User: My target is a DUF721 domain-containing protein from Burkholderiales.

Target sequence: MSPARSLSRTYSLEQAAGEAPALAALMDRARRSRHLLEQVLHRIPPGLRPQVQAGPLDDTQWCLLVSNPSAATKLRHLTPLLLQDLSQLDAQVTGIRIKIQSGGR

Starting binder: HNESKEELVEELKELLEEYREFGVDEDLIRQLVSSFKKWLDAKDAGDEAGAEKYRAKMDKQIERIEKALKKFMKEDEEEEQ

The predicted pose of the binder on its target:
């Protein structure tokens, strides 16, 4: 056991889960969505990456936002590869939803 | 003083900035961030009643946010029936 970091006064996700479960779940999903995109970013061609944004994460569905229809088509072709990677990361995601940003097209 | 308190607040703010694009009301986002800070402050002060009050407010605010997110994610599915 290493208590050397007990001087930390941080709230962890575990503490939030024990006292504010709804908030912990919200933040966990947001963190996971961003981390999932980072984990699979290498599968996305560099020219497409700026057009892709992490979106909402359900228990099994992960939404990715794209800036235009052409980007959506390109990303959709990559979806099987992304899901394969997510499966190996034990992410629980079984489907990816691709939506075009409503305000940006 | 809790330095990671600021880290959690900033992470929540970063999350919620993106949620405006998902159709979540900006005022609701601001309310949640405010309630979260007050909840943390109450916990630091040992104000058990205040902490419970703000936790309950956050629960309601989060419920509204989650409803908006589900609507955003499901809009295209309902078209496909």

Where is the site?

Model: The three-helix binder covers a mostly helical target stretch, including L23, L26 and M27, and a neighbouring sheet bearing P56, L65, R97 and K99. Every structure and outcome here is computed, with nothing measured.

User: What do binder mutations H1E, E11D and M73Y do?

Model: The mutant ranks lower than the start. Y73 adds hydrogen bonds to the backbone of target P56, L57 and D58, but the shorter D11 loses the salt bridge to target R31, and binder L40 leaves target Y11. Those losses may outweigh the gain.

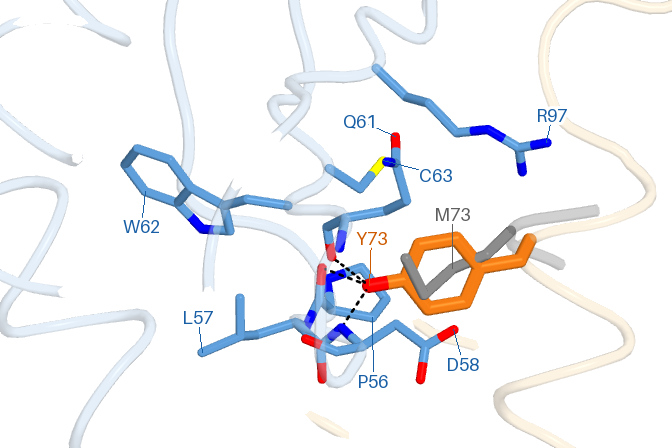
M73Y near target P56, L57 and D58, with the old side chain gray, the new one orange and target residues blue. Only one of the repeated predictions is pictured each time, with dashes for its possible hydrogen bonds; some don't hold up in repeat predictions, and the text doesn't count them.

User: And F22L, F36W and D76E?

Model: The ranking holds level, so the start stays. L22 still meets target P56 and L65, and W36 still covers target L23, suggesting room for different hydrophobic shapes. Position 76 loses its salt bridge to target K99 without apparent cost.

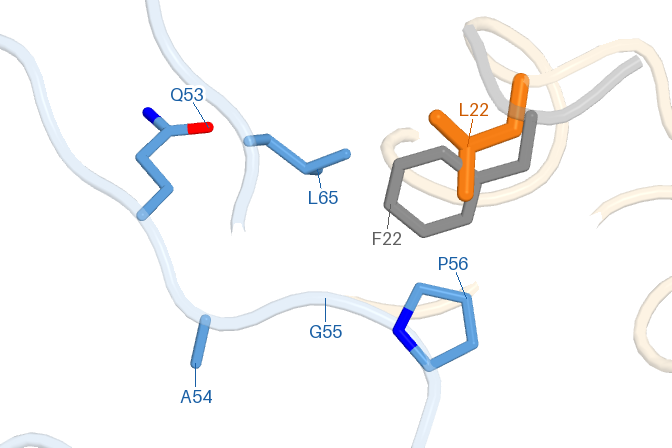
F22L near target G55, P56 and L65.

User: What about E11Y, F22W, L32Y and M73N?

Model: The modelled interface deteriorates sharply. Small, polar N73 only grazes the target's P56 region and loses methionine's backbone hydrogen bond to target R97. W22 leaves target L65, while Y11 trades a salt bridge for hydrophobic contact. Y32 rests against target L26, evidently without compensating.

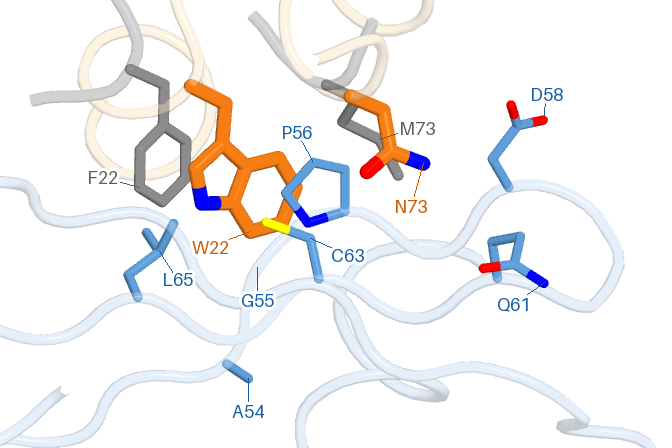
F22W and M73N near target P56, Q61 and L65.

User: How about F36H, K43R, R55D and I62V?

Model: The predicted effect is neutral. H36 stays against target L23. The smaller V62 leaves that residue, but binder L32 reaches it, possibly compensating. R43 gives up the salt bridge to target E19, which therefore seems dispensable here.

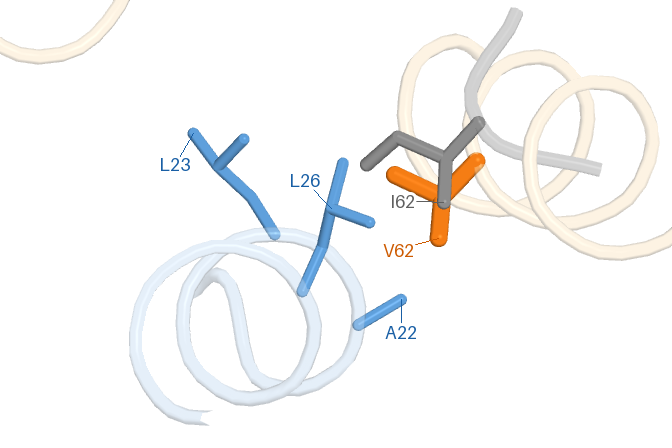
I62V near target A22, L23 and L26.

User: L12F, L15Y, R55N and E77F?

Model: This mutant ranks lower. F12 adds contact with target L13, and Y15 hydrogen-bonds to the backbone of target M27. However, the salt bridges from binder positions 77 and 11 to target R97 and R31 disappear, a possible cost.

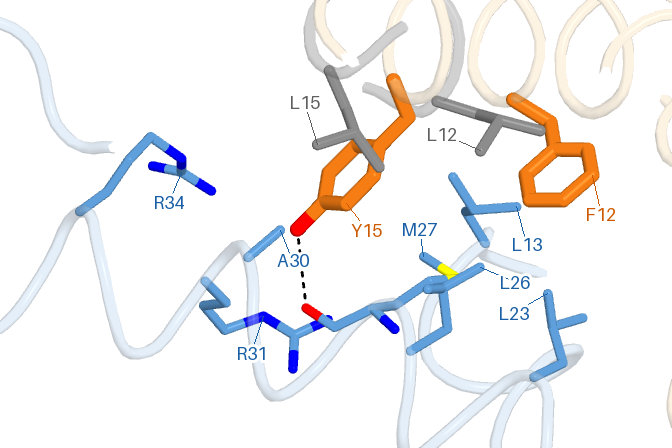
L15Y and L12F near target L13, M27 and A30.

User: What happens with S4V, D44E and M73I?

Model: The rank is essentially unchanged. I73 keeps methionine's contact with target P56 and backbone hydrogen bond to target R97, so another aliphatic side chain appears to fit. E44 drops the hydrogen bond to target Y11.

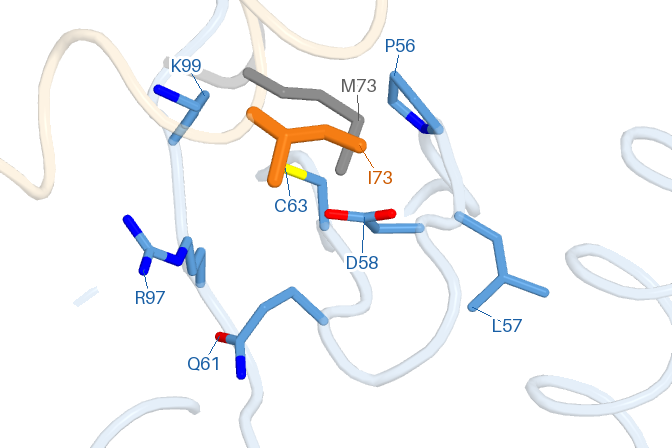
M73I near target P56, L57 and R97.

User: And L8V, L15Y and M73K?

Model: The predicted effect is negative. K73 forms a salt bridge with target D58 but abandons target P56 and R97, probably a poor exchange for a snug nonpolar fit. Y15 loses target A30, although V8 reaches target S12 and L13.

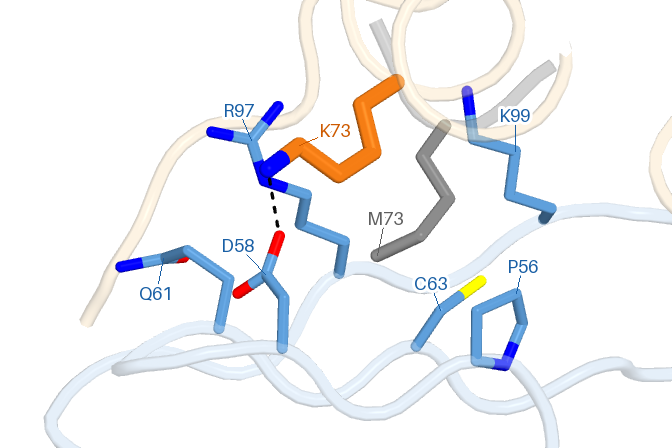
M73K near target P56, D58 and R97.

User: What about L15F, E48A and E77N?

Model: The modelled interface improves, making this the running best. F15 keeps leucine's contacts with target M27 and A30 and adds L26, plausibly because its ring covers more of that hydrophobic face. N77 swaps the salt bridge to target R97 for a hydrogen bond to the target's I98 backbone, while A48 makes no lasting contact. No mutation earns the credit alone.

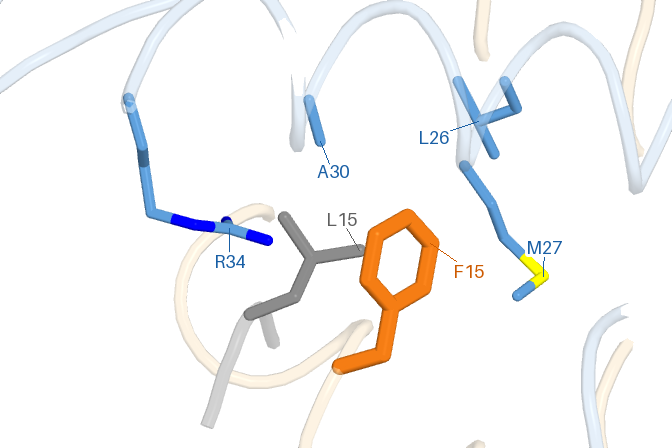
L15F near target L26, M27 and A30.

User: On that background, E3Y, L12R, E21R and E75Q?

Model: The mutant ranks alongside the running best and is not kept. The binder shifts: Y3 reaches target Y11 and L13, R12 lies against target L23 and M27, and R21 hydrogen-bonds to target Q53. Binder M58 leaves target L23, so gains and losses may cancel.

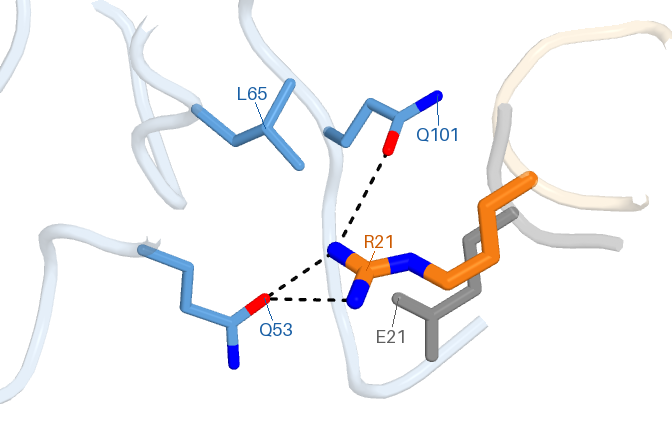
E21R near target Q53 and Q101.

User: How do H1S, F22Q, D44E and R55E fare?

Model: This mutant ranks higher and becomes the running best. Q22 keeps target P56 but gives up the ring's contacts with G55 and L65. S1 and E44 have no stable target partner, and E55 only skims the target around A20. The contacts do not explain the gain.

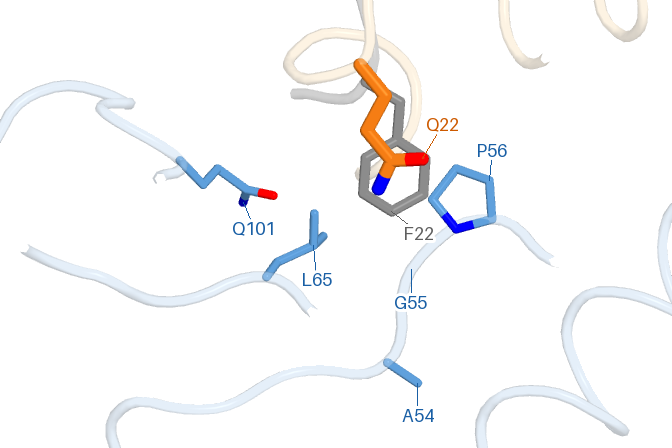
F22Q near target G55, P56 and L65.

User: Then L40F, E55R and E79D?

Model: The ranking hardly moves, and the running best stands. F40 only brushes target Y11, and D79 has no steady partner. Restoring R55 leaves the same faint contacts, suggesting that charge there matters little.

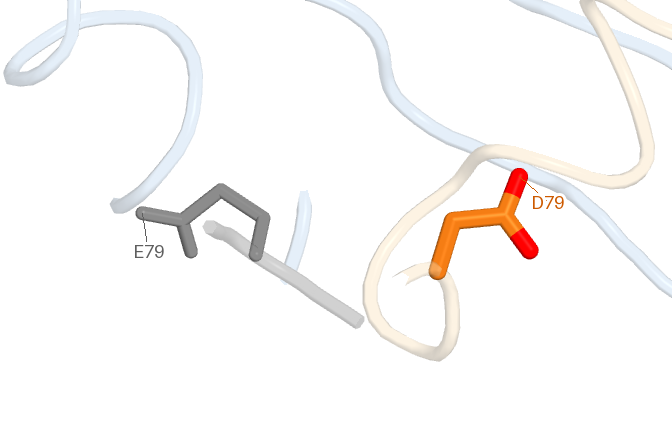
E79D, with the old binder laid onto the new pose and no target residue close enough to draw.

User: What about Y19S, I62Q and L69A?

Model: The predicted effect is strongly negative, and the binder shifts. S19 hydrogen-bonds to target R34 but loses tyrosine's contact with target L26, as does binder F15. Polar Q62 leaves target L23, and A69 offers target P56 a smaller side chain. Stripping this much hydrophobic surface is the likely problem.

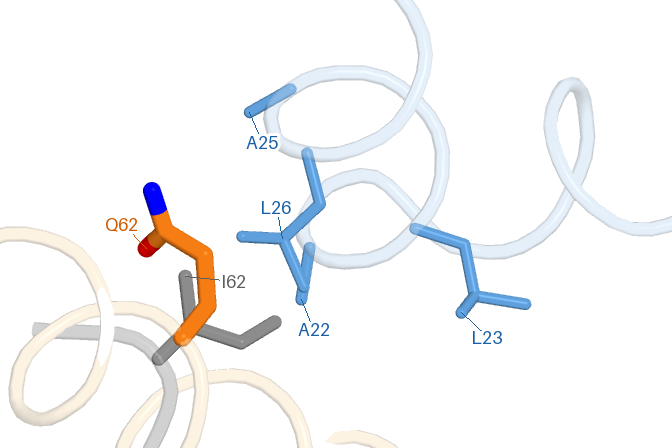
I62Q near target A22, L23 and L26.

User: And E11L, F15L and D59G?

Model: The mutant ranks lower. Returning to L15 loses target L26, supporting a role for the ring. But L11 also loses glutamate's hydrogen bond to the target's L13 backbone, and glycine may loosen the binder's third helix, so the cause is not isolated.

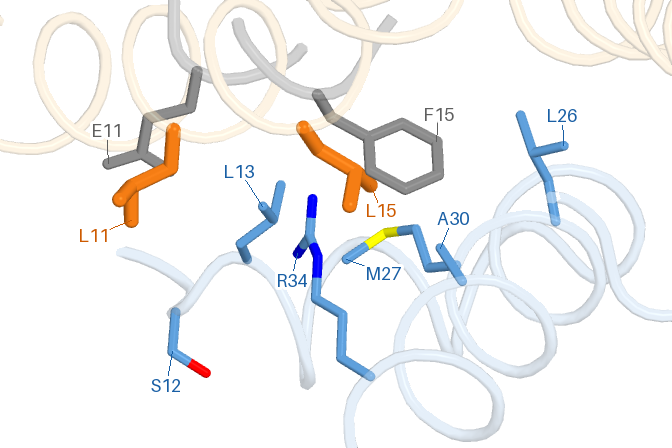
F15L and E11L near target L13, L26 and M27.

User: F36N, L69Y and K74A?

Model: The modelled interface deteriorates badly. N36 largely withdraws from target L13 and L23, which phenylalanine covered. Bulkier Y69 adds contacts with target R29 and L57, yet the binder shifts and its E21 loses target Q101. Lost hydrophobic cover and crowding could both contribute.

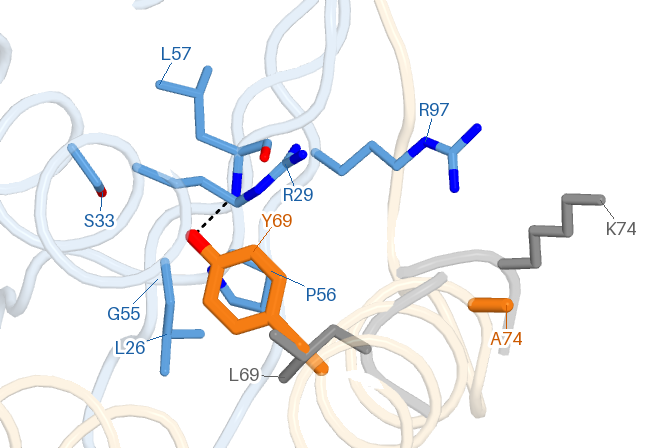
L69Y and K74A near target P56, L57 and R97.

User: How about E11Q, Q22P, K43E and E55H?

Model: The predicted effect is negative. H55 gains a hydrogen bond to the target's E19 backbone, but E43 loses the salt bridge to E19 and may repel it. Q11 loses its hydrogen bond to target L13, P22 leaves target P56, and binder F15 and Y19 both leave target L26.

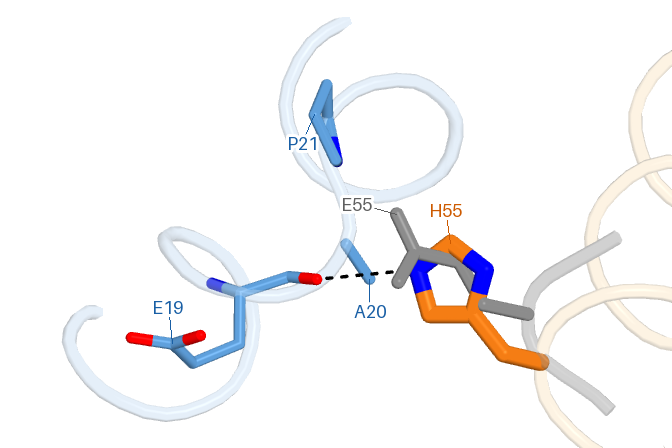
E55H near target E19, A20 and P21.

User: And F15M, E55W, F72D and M73D?

Model: This mutant ranks far lower, with no reliable placement on the target. Previously, binder F72 and M73 covered target P56 and hydrogen-bonded through their backbones to target K99 and R97. Aspartates probably suit that nonpolar patch poorly, though losing the ring at 15 or adding W55 may also matter.

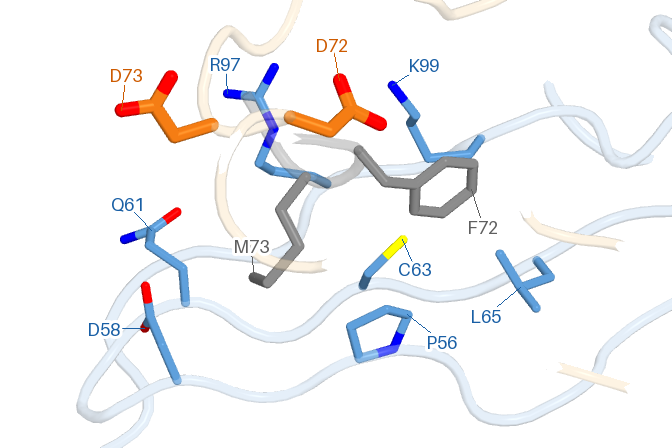
M73D and F72D near target P56, L65 and K99, with the mutant laid onto the earlier design's pose.

User: Which design is best overall?

Model: The one carrying L15F, E48A and E77N together with H1S, F22Q, D44E and R55E. It ranks far above the start, with a confidently predicted interface.

Final binder: SNESKEELVEELKEFLEEYREQGVDEDLIRQLVSSFKKWLDAKEAGDAAGAEKYEAKMDKQIERIEKALKKFMKEDNEEEQ

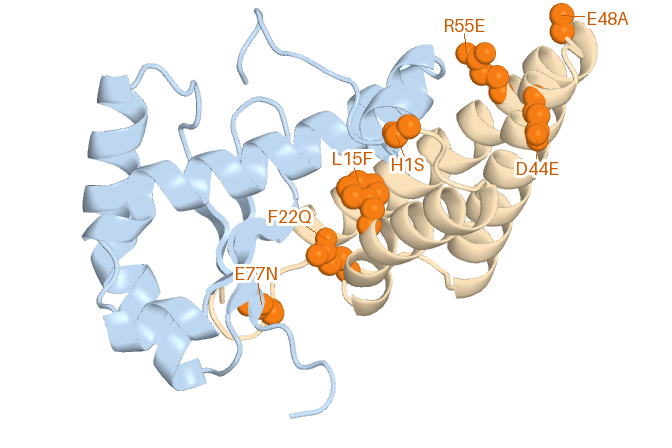
The whole final complex, with the target pale blue, the binder pale orange and side chains differing from the start as orange spheres.

User: What does this target want from a binder?

Model: The predictions favor covering two hydrophobic patches, though the grouped mutations make each position's role an inference. Target L13, L23, L26, M27 and A30 suit phenylalanine at binder position 15, rings at 19 and 36, and an aliphatic residue at 62. The patch around target P56 suits L69, F72 and methionine or isoleucine at 73, with backbone hydrogen bonds to target R97 and K99.

Around these patches, the best design uses E11 to reach the target's L13 backbone, Q22 beside target P56, and K43 and E66 for salt bridges to target E19 and R29. The predictions argue against small polar or charged replacements at 19, 36, 62, 72 and 73, and against assuming that an extra hydrogen bond makes up for lost hydrophobic contact.